# Reading an antibody interface on a Sushi domain of mouse C1r-B

The target was a Sushi domain from mouse complement C1r-B subcomponent. Its binding site ran across short strands and the loops beside them, mixing charged side chains with threonines and small hydrophobic patches.

Target sequence: KNCGQPQSLSNGDFRYITTKGVTTYEASIQYHCHEPYYKMLTRAGSSESMRGIYTCTAQGIWKNEEEGEKMPRCLP

The binder was an antibody Fv, made of a heavy (VH) and a light (VL) variable domain.

Starting design: VH: QVQLVQSGAEVKKPGSSVKVSCKASGYNFTVYEYHWVRQAPGQGLEWMGEIAAYDGETDYNQRFKGRVTITADESTSTAYMELSSLRSEDTAVYYCARINPGLGLGLAIWGQGTLVTVSS VL: DIVMTQTPLSLSVTPGQPASISCRSSQSLVDKLGFNLLHWYLQKPGQSPQLLIYEASNRASGVPDRFSGSGSGTDFTLKISRVEAEDVGVYYCMQTFESPPTFGQGTKLEIK

Modelled complex:
């Protein structure tokens, strides 16, 4: 399964944790807000969720352990 | 759960080559990069190179200047490191390693190490 | 290549006492996204290195909270709040900011 290009994050970016450009099953990315002006906000608010790590699941969906499919937000 | 299992210890003569294997267990071999790090007896750690299993792209430490070749075999989920023109200074434990996605870019998963002894 | 300098190179610590290890890089390790690409490892006698701290300050899974990492840019510190017998081994910092990744010389921790 391929999760495809990660969705854009307003006032932030992502990096590949695994191999650059690879978006297949088990590939991982990390969302990151443009510092110092923007801070990450997640529903869980935990340090784990705010690390912003999403992994490609067998279902072809980018998922975070605590946030599921929901993306983080980058707020001033 | 995820393991990197390396081939066994080797004794080599100067001038010869050694090829160490690193078999990845689990699942999608191709999303990872596999790093090789060595450690001479009583000494520190020295990075040798890496390979991206997806496309075979490599990056080598210039110190080894063409003596190291890293390859990957997707069908067997195995990375290899070959060091040629061996010298006694190459006596070391050779490790393979990769990241664990939940732990950022730190090399969290290491093989058990392979001792290579170079002696006449 | 980026030179990583650790101090001290050797520590002898009474159990229960704190320990602190410094790692200094020859150039900044902060990437364009703001990450400090500096990691700490412990190599216990006879074992492979184990990741303790990734990206300057994050504890790896299973690492006790008596271990902490701090610092940014060129100066980084690993602290152990209360040294235990199982902490014996050699500690290394490693940069992954640019190729080739490089390690500090190692700091050997022994129990007094």
């Amino acid at each position: 399964k391929n999760c495809g290009q990660p969705q854009s994050l307003s006032n932030g970016d992502f990096r590949y944790i695994t191999t650059k450009g690879v978006t297949t099953y088990e590939a991982s990315i990390q969302y990151h807000c443009h510092e110092p002006y923007y801070k990450m906000l997640t529903r869980a608010g935990s340090s784990e969720s705010m690390r912003g790590i999403y992994t490609c699941t067998a279902q072809g969906i980018w998922k975070n352990e605590e946030e599921g499919e929901k993306m983080p937000r980058c707020l001033p | 759960q995820v393991q990197l299992v390396q081939s066994g210890a080797e004794v080599k003569k100067p001038g010869s080559s050694v090829k160490v294997s690193c078999k990845a267990s689990g699942y999608n071999f191709t999303v990872y990069e596999y790093h090789w790090v060595r450690q001479a007896p009583g000494q520190g750690l020295e990075w040798m190179g890496e390979i991206a299993a997806y496309d075979g792209e490599t990056d080598y430490n210039q110190r080894f200047k063409g003596r190291v070749t890293i390859t990957a075999d997707e069908s067997t989920s195995t990375a290899y490191m070959e060091l040629s023109s061996l010298r006694s200074e190459d006596t070391a434990v050779y490790y393979c390693a990769r990241i664990n996605p939940g732990l950022g870019l730190g090399l969290a998963i290491w093989g058990q190490g392979t001792l290579v002894t170079v002696s006449s | 290549d980026i030179v990583m300098t650790q101090t001290p190179l050797s520590l002898s610590v009474t159990p229960g006492q704190p320990a602190s290890i410094s790692c200094r890089s020859s150039q900044s390790l902060v990437d364009k996204l703001g990450f400090n690409l500096l990691h700490w490892y412990l190599q216990k006698p006879g074992q492979s290195p184990q990741l303790l701290i990734y990206e300057a300050s994050n504890r790896a899974s299973g690492v006790p909270d008596r271990f902490s990492g701090s610092g940014s840019g060129t100066d980084f510190t690993l602290k152990i709040s209360r040294v235990e017998a199982e902490d014996v081994g050699v500690y290394y910092c490693m940069q992954t900011f640019e190729s080739p990744p490089t390690f500090g010389q190692g700091t050997k921790l022994e129990i007094k």

Numbering is sequential along each chain and follows no antibody scheme. Each step was made on the best design so far and ranked against it. All structures and outcomes were computed, and none was confirmed by experiment.

## VL CDR-L2 and the target's arginines

The first step was VL Glu55Trp, and the predicted binding verdict was strongly unfavorable. The glutamate, in CDR-L2, had formed a salt bridge with target Arg15. With tryptophan there, the antibody could not be placed on the target with confidence. Losing the charge pair and adding a bulky ring were both plausible causes, and the glutamate stayed.

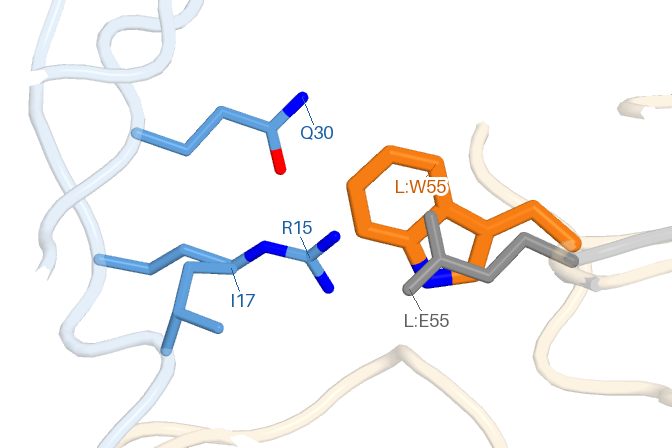
VL Glu55Trp laid onto the earlier pose, with the old side chain in gray, the new one in orange, and target Arg15, Ile17 and Gln30 in blue. Dashes in these pictures mark polar contacts in a single prediction; the text goes by what most predictions agree on, which may be fewer bonds.

VL Tyr54Gln, at the neighboring framework position, was predicted to be very unfavorable for binding. The tyrosine had made a hydrogen bond to target Arg51, and the variant gave no reliable binding arrangement. Glutamine can also form hydrogen bonds, so the ring's reach or its support of nearby residues may have mattered. The change was dropped.

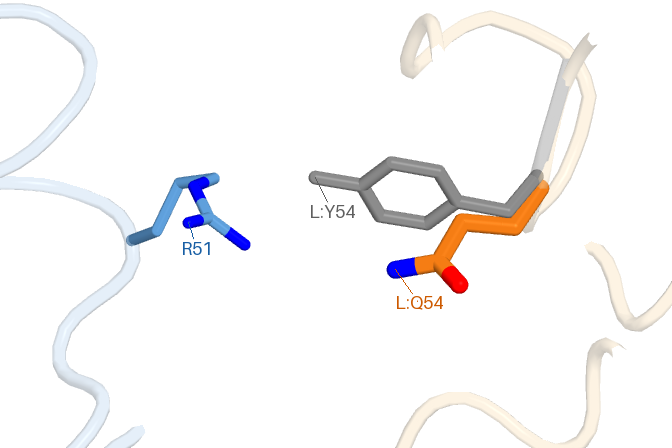
VL Tyr54Gln overlaid on the earlier pose, beside target Arg51.

## VH residues around target Thr19

The VH Ala52Phe substitution sharply reduced predicted affinity for the target. This CDR-H2 alanine had only grazed target Thr19, and with phenylalanine the modelled complex became uncertain. A slight contact need not mean spare room, and the ring was probably too large for this spot. Alanine remained.

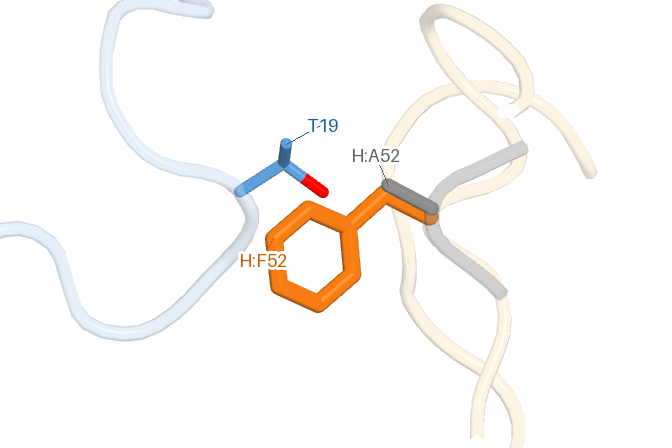
VH Ala52Phe placed on the earlier pose, next to target Thr19.

For VH Glu33Asp, in CDR-H1, the computed verdict was favorable. Where glutamate had scarcely reached target Thr19, aspartate packed against it and made a hydrogen bond. Being one carbon shorter apparently put the same acidic group in a better place to meet the threonine.

Elsewhere, VH Val31 gained packing on target Thr18, while VL Phe35 lost its contact with target Gln30. The hydrogen bonds to target Arg51 from VL Tyr54 and the VH Gly102 backbone also disappeared, suggesting that neither was essential. VH Asp33 was carried forward.

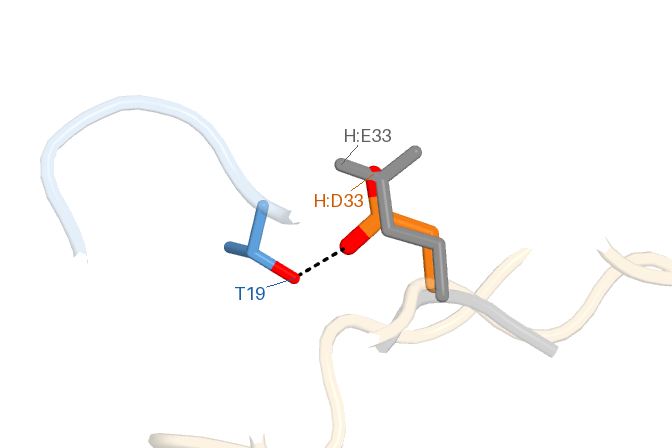
VH Glu33Asp shown with target Thr19.

## CDR-L1 and CDR-H1

VL Leu33Asp was favorable for predicted binding. The CDR-L1 leucine had rested against target Asp13, Arg15 and His32. Aspartate kept the packing on His32 and added a side-chain hydrogen bond to it, although it also brought a negative charge close to Asp13. A short polar group seemed to suit this polar patch well enough to offset the repulsion. VL Asp33 joined VH Asp33 in the best design so far.

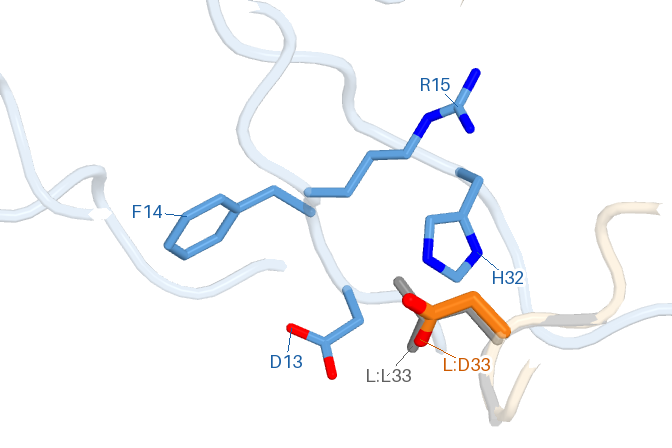
VL Leu33Asp among target Asp13, Phe14, Arg15 and His32.

The VH Val31Glu substitution greatly lowered modelled affinity. This CDR-H1 valine had nestled against target Thr18, Glu26 and Ala27 while its backbone hydrogen-bonded to target Thr19. No trustworthy pose emerged for the variant. A longer, negative side chain beside Glu26 would probably be repelled, and could disturb those backbone bonds as well. Valine was retained.

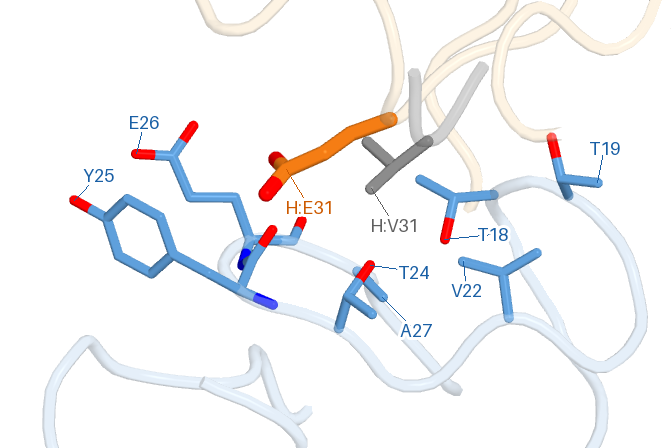
VH Val31Glu laid onto the earlier pose, with target residues including Thr18, Thr19, Glu26 and Ala27.

Looking at VH Asn28Asp + VL Asp33Glu, the predicted verdict was strongly unfavorable. In CDR-H1, VH Asn28 had packed against target Glu26, whereas the aspartate met it through a backbone hydrogen bond. VL Glu33 still touched target His32 but lost the hydrogen bond, and VH Asp33 stopped packing on target Thr19. A new acid near Glu26 or an overlong one near His32 could each have hurt, but the step did not separate them. Neither change was kept.

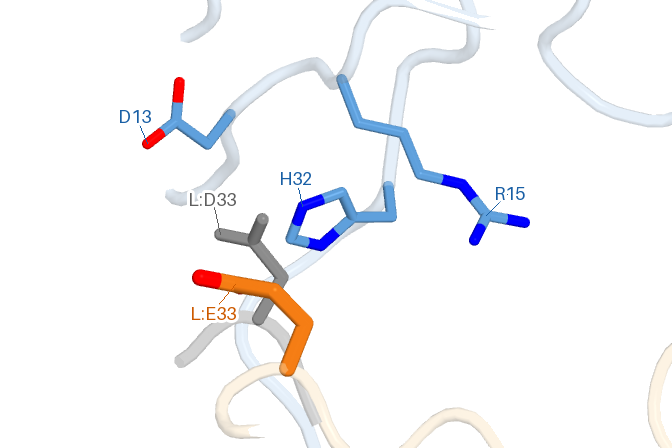
VL Asp33Glu beside target Asp13, Arg15 and His32.

VL Asp33Thr, made alone, was computed to be very unfavorable for binding. Threonine preserved the packing on target His32 and removed the like charge near target Asp13, yet it made no hydrogen bond to the histidine. Being small and polar was evidently not enough, which pointed to the charge and geometry of aspartate as the useful features. Aspartate stayed.

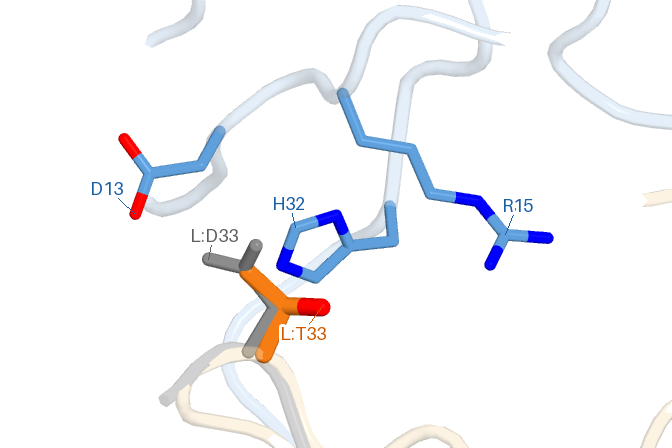
VL Asp33Thr shown with target Asp13, Arg15 and His32.

The VL Phe35His substitution reduced expected affinity for the target. Phenylalanine, also in CDR-L1, had lain against both target Arg15 and His32, and the new histidine reached only Arg15. VH Asp33 gained a backbone hydrogen bond to target Thr19, but that did not compensate. The larger, less polar ring probably covered the two target side chains better, and it was kept.

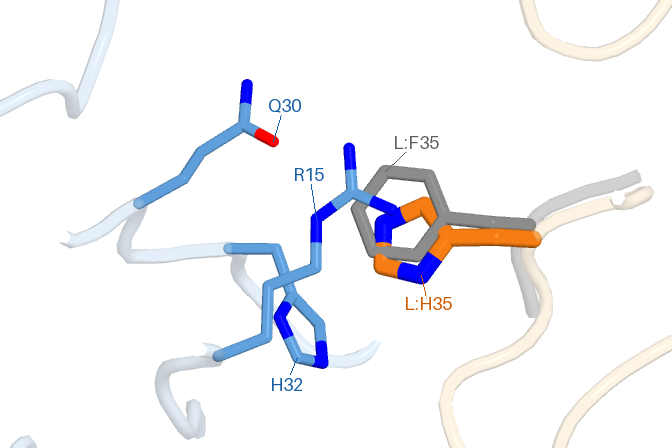
VL Phe35His near target Arg15, Gln30 and His32.

## CDR-H3 and CDR-H2

With VH Leu105Asp, the modelled binding verdict was heavily unfavorable. The CDR-H3 leucine had packed against target Arg15 and Ile17. Aspartate held no consistent contact with the target, and the hydrogen bond from VL Asp33 to target His32 was lost too. A nearby arginine did not guarantee a salt bridge: its stem also offers a nonpolar surface, which together with Ile17 likely suited leucine. The change was discarded.

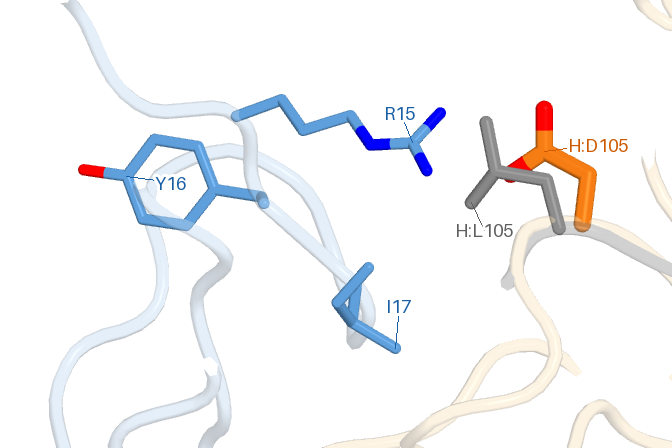
VH Leu105Asp alongside target Arg15, Tyr16 and Ile17.

VH Tyr54Arg, in CDR-H2, was unfavorable for predicted binding. Both side chains packed against target Val22. The variant even added packing from VH Val31 to that valine, and a backbone hydrogen bond from VH Asp33 to target Thr19. The contacts did not explain the decline, and tyrosine stayed.

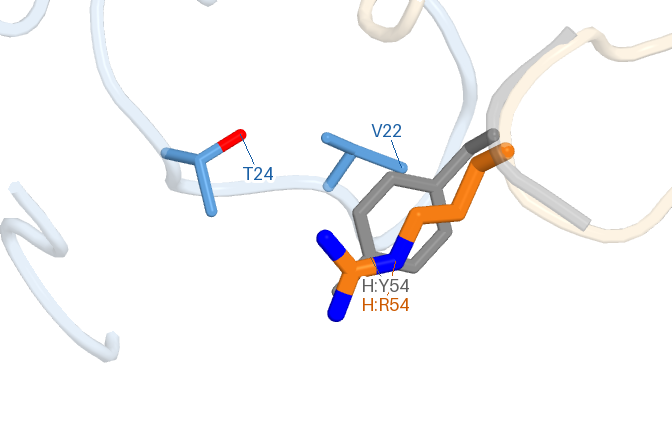
VH Tyr54Arg next to target Val22 and Thr24.

The VH Leu105Gln substitution lowered computed affinity. Glutamine traded the leucine's packing on target Arg15 and Ile17 for a hydrogen bond to the backbone of target Tyr16, while VL Phe35 regained contact with target Gln30. This cost less than aspartate had, but the polar bond still seemed a poor exchange for hydrophobic packing. Leucine remained.

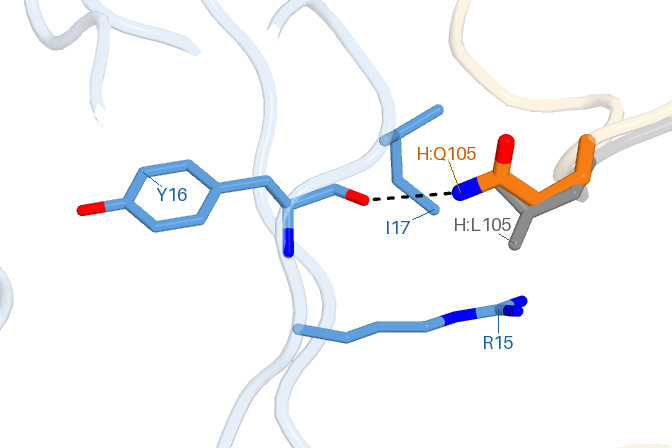
VH Leu105Gln shown with target Arg15, Tyr16 and Ile17.

For VH Gly102Lys, the predicted binding verdict was about neutral. The CDR-H3 glycine had brushed target Ser49, Met50 and Ile53, and lysine made similarly faint contact with target Ile53 and Glu65, without a salt bridge. VH Asp33 gained a backbone hydrogen bond to target Thr19, while VH Pro101 lost its packing on target Ser28. The position appeared to have room for a long side chain but little use for this one, and glycine stayed.

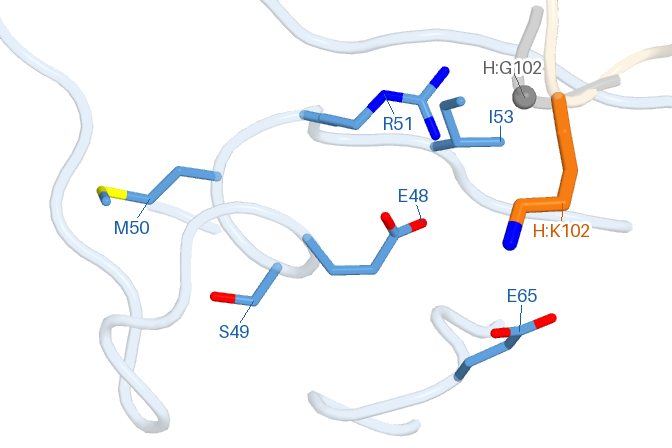
VH Gly102Lys with target residues including Ser49, Met50, Ile53 and Glu65.

## Along the target from Arg15 to Thr19

VH Tyr32Glu + VL Glu55Asp was predicted to be highly unfavorable for binding. The CDR-H1 tyrosine had packed against target Thr18 and hydrogen-bonded through its backbone to target Thr19, while VL Glu55 had paired with target Arg15. The variant could not be confidently positioned. Removing the ring, shortening the salt-bridging acid, or both might have been responsible. Neither change went forward.

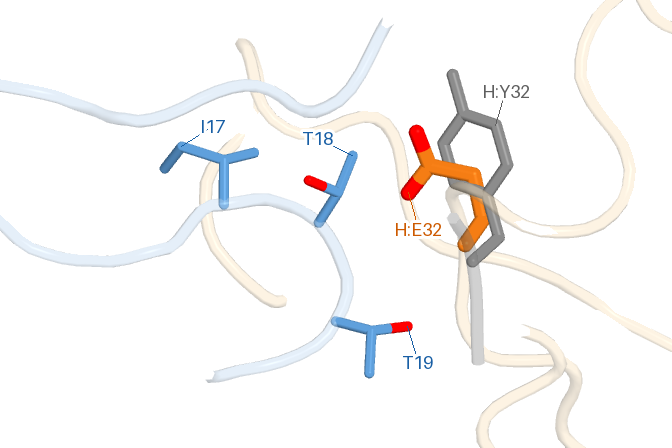
VH Tyr32Glu overlaid on the earlier pose, near target Ile17, Thr18 and Thr19.

The VH Asp33Tyr + VH Leu105Lys substitutions reduced modelled affinity. Tyrosine kept the packing on target Thr19 but lost the aspartate's hydrogen bond. Lysine, like glutamine before it, bonded to the backbone of target Tyr16 and gave up the packing on target Arg15 and Ile17. Either loss would fit the earlier steps, so the blame could not be divided. The pair was set aside.

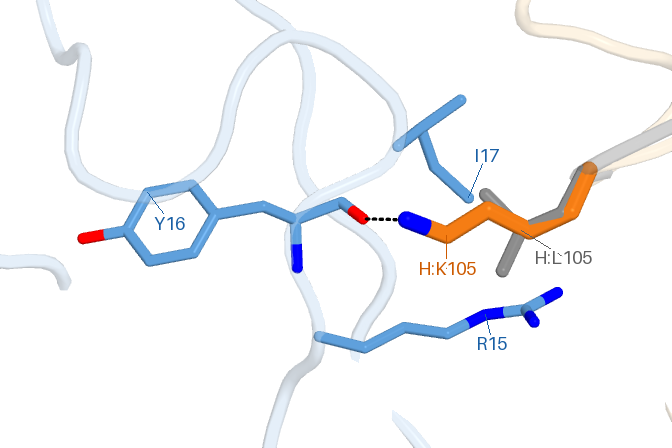
VH Leu105Lys beside target Arg15, Tyr16 and Ile17.

Looking at VH Ile99Val + VL Thr96Asn, the computed verdict was favorable. In CDR-H3, valine packed against target Ile17 as isoleucine had. In CDR-L3, neither threonine nor asparagine made lasting contact with the target. VH Asp33 gained its backbone hydrogen bond to target Thr19, but that bond had also appeared in lower-ranked variants, so the contacts left the gain largely unexplained. Both changes were kept, and neither could be credited alone.

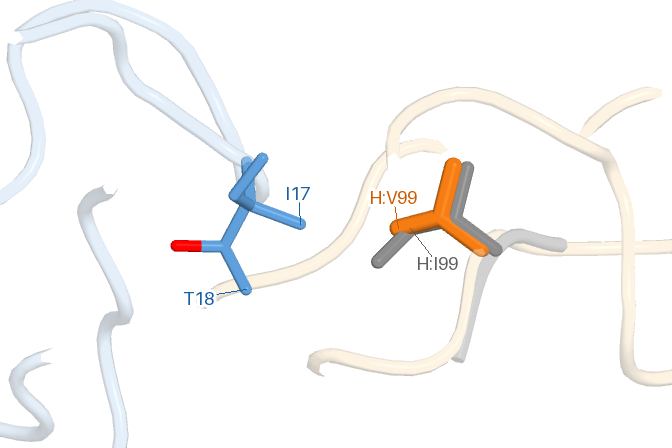
VH Ile99Val shown with target Ile17 and Thr18.

## The whole interface

The best design overall carried VH Glu33Asp + VH Ile99Val + VL Leu33Asp + VL Thr96Asn. It ranked far above the starting design, and its interface was predicted with confidence.

Final design: VH: QVQLVQSGAEVKKPGSSVKVSCKASGYNFTVYDYHWVRQAPGQGLEWMGEIAAYDGETDYNQRFKGRVTITADESTSTAYMELSSLRSEDTAVYYCARVNPGLGLGLAIWGQGTLVTVSS VL: DIVMTQTPLSLSVTPGQPASISCRSSQSLVDKDGFNLLHWYLQKPGQSPQLLIYEASNRASGVPDRFSGSGSGTDFTLKISRVEAEDVGVYYCMQNFESPPTFGQGTKLEIK

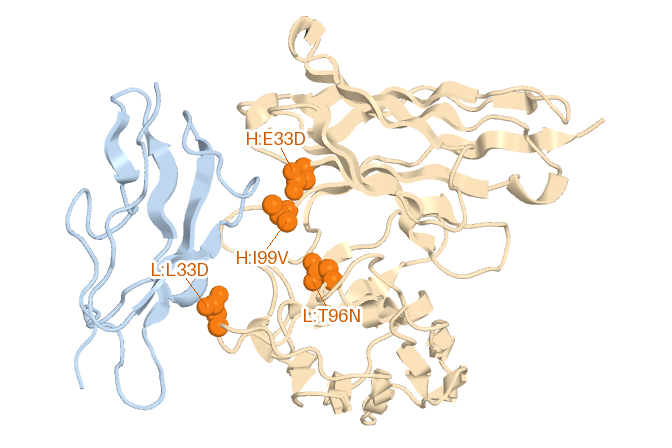
The final complex, with the target in pale blue, the binder in pale orange, and side chains that differ from the start as orange spheres.

The predictions favored a binder that followed the target from Arg15 to Thr19, with acids of particular lengths in particular places. Aspartate at VH 33 hydrogen-bonded to target Thr19, and glutamate at VL 55 paired with target Arg15. Aspartate was also the best residue tried at VL 33, against target His32, although its hydrogen bond was absent from the final model and so may not be the whole explanation.

Around those acids, the predictions favored hydrophobic and aromatic packing. Leucine at VH 105 and valine at VH 99 covered target Ile17, with the valine tested only alongside VL Asn96. VH Val31 and VH Tyr32 lay against target Thr18 and bonded to Thr19 through their backbones. Phenylalanine at VL 35 spanned target Arg15 and His32, and tyrosine at VH 54 met target Val22. Tyrosine was also preferred to glutamine at VL 54, though its bond to the target did not persist.

The changes to avoid, by these predictions, were large rings at VH 52 or VL 55, an acid at VH 31 near target Glu26, and polar or charged replacements for VH Leu105. On this surface, a new charge was favored where it found a partner, as at VL 33, and a nearby opposite charge was not by itself a reason to give up hydrophobic packing.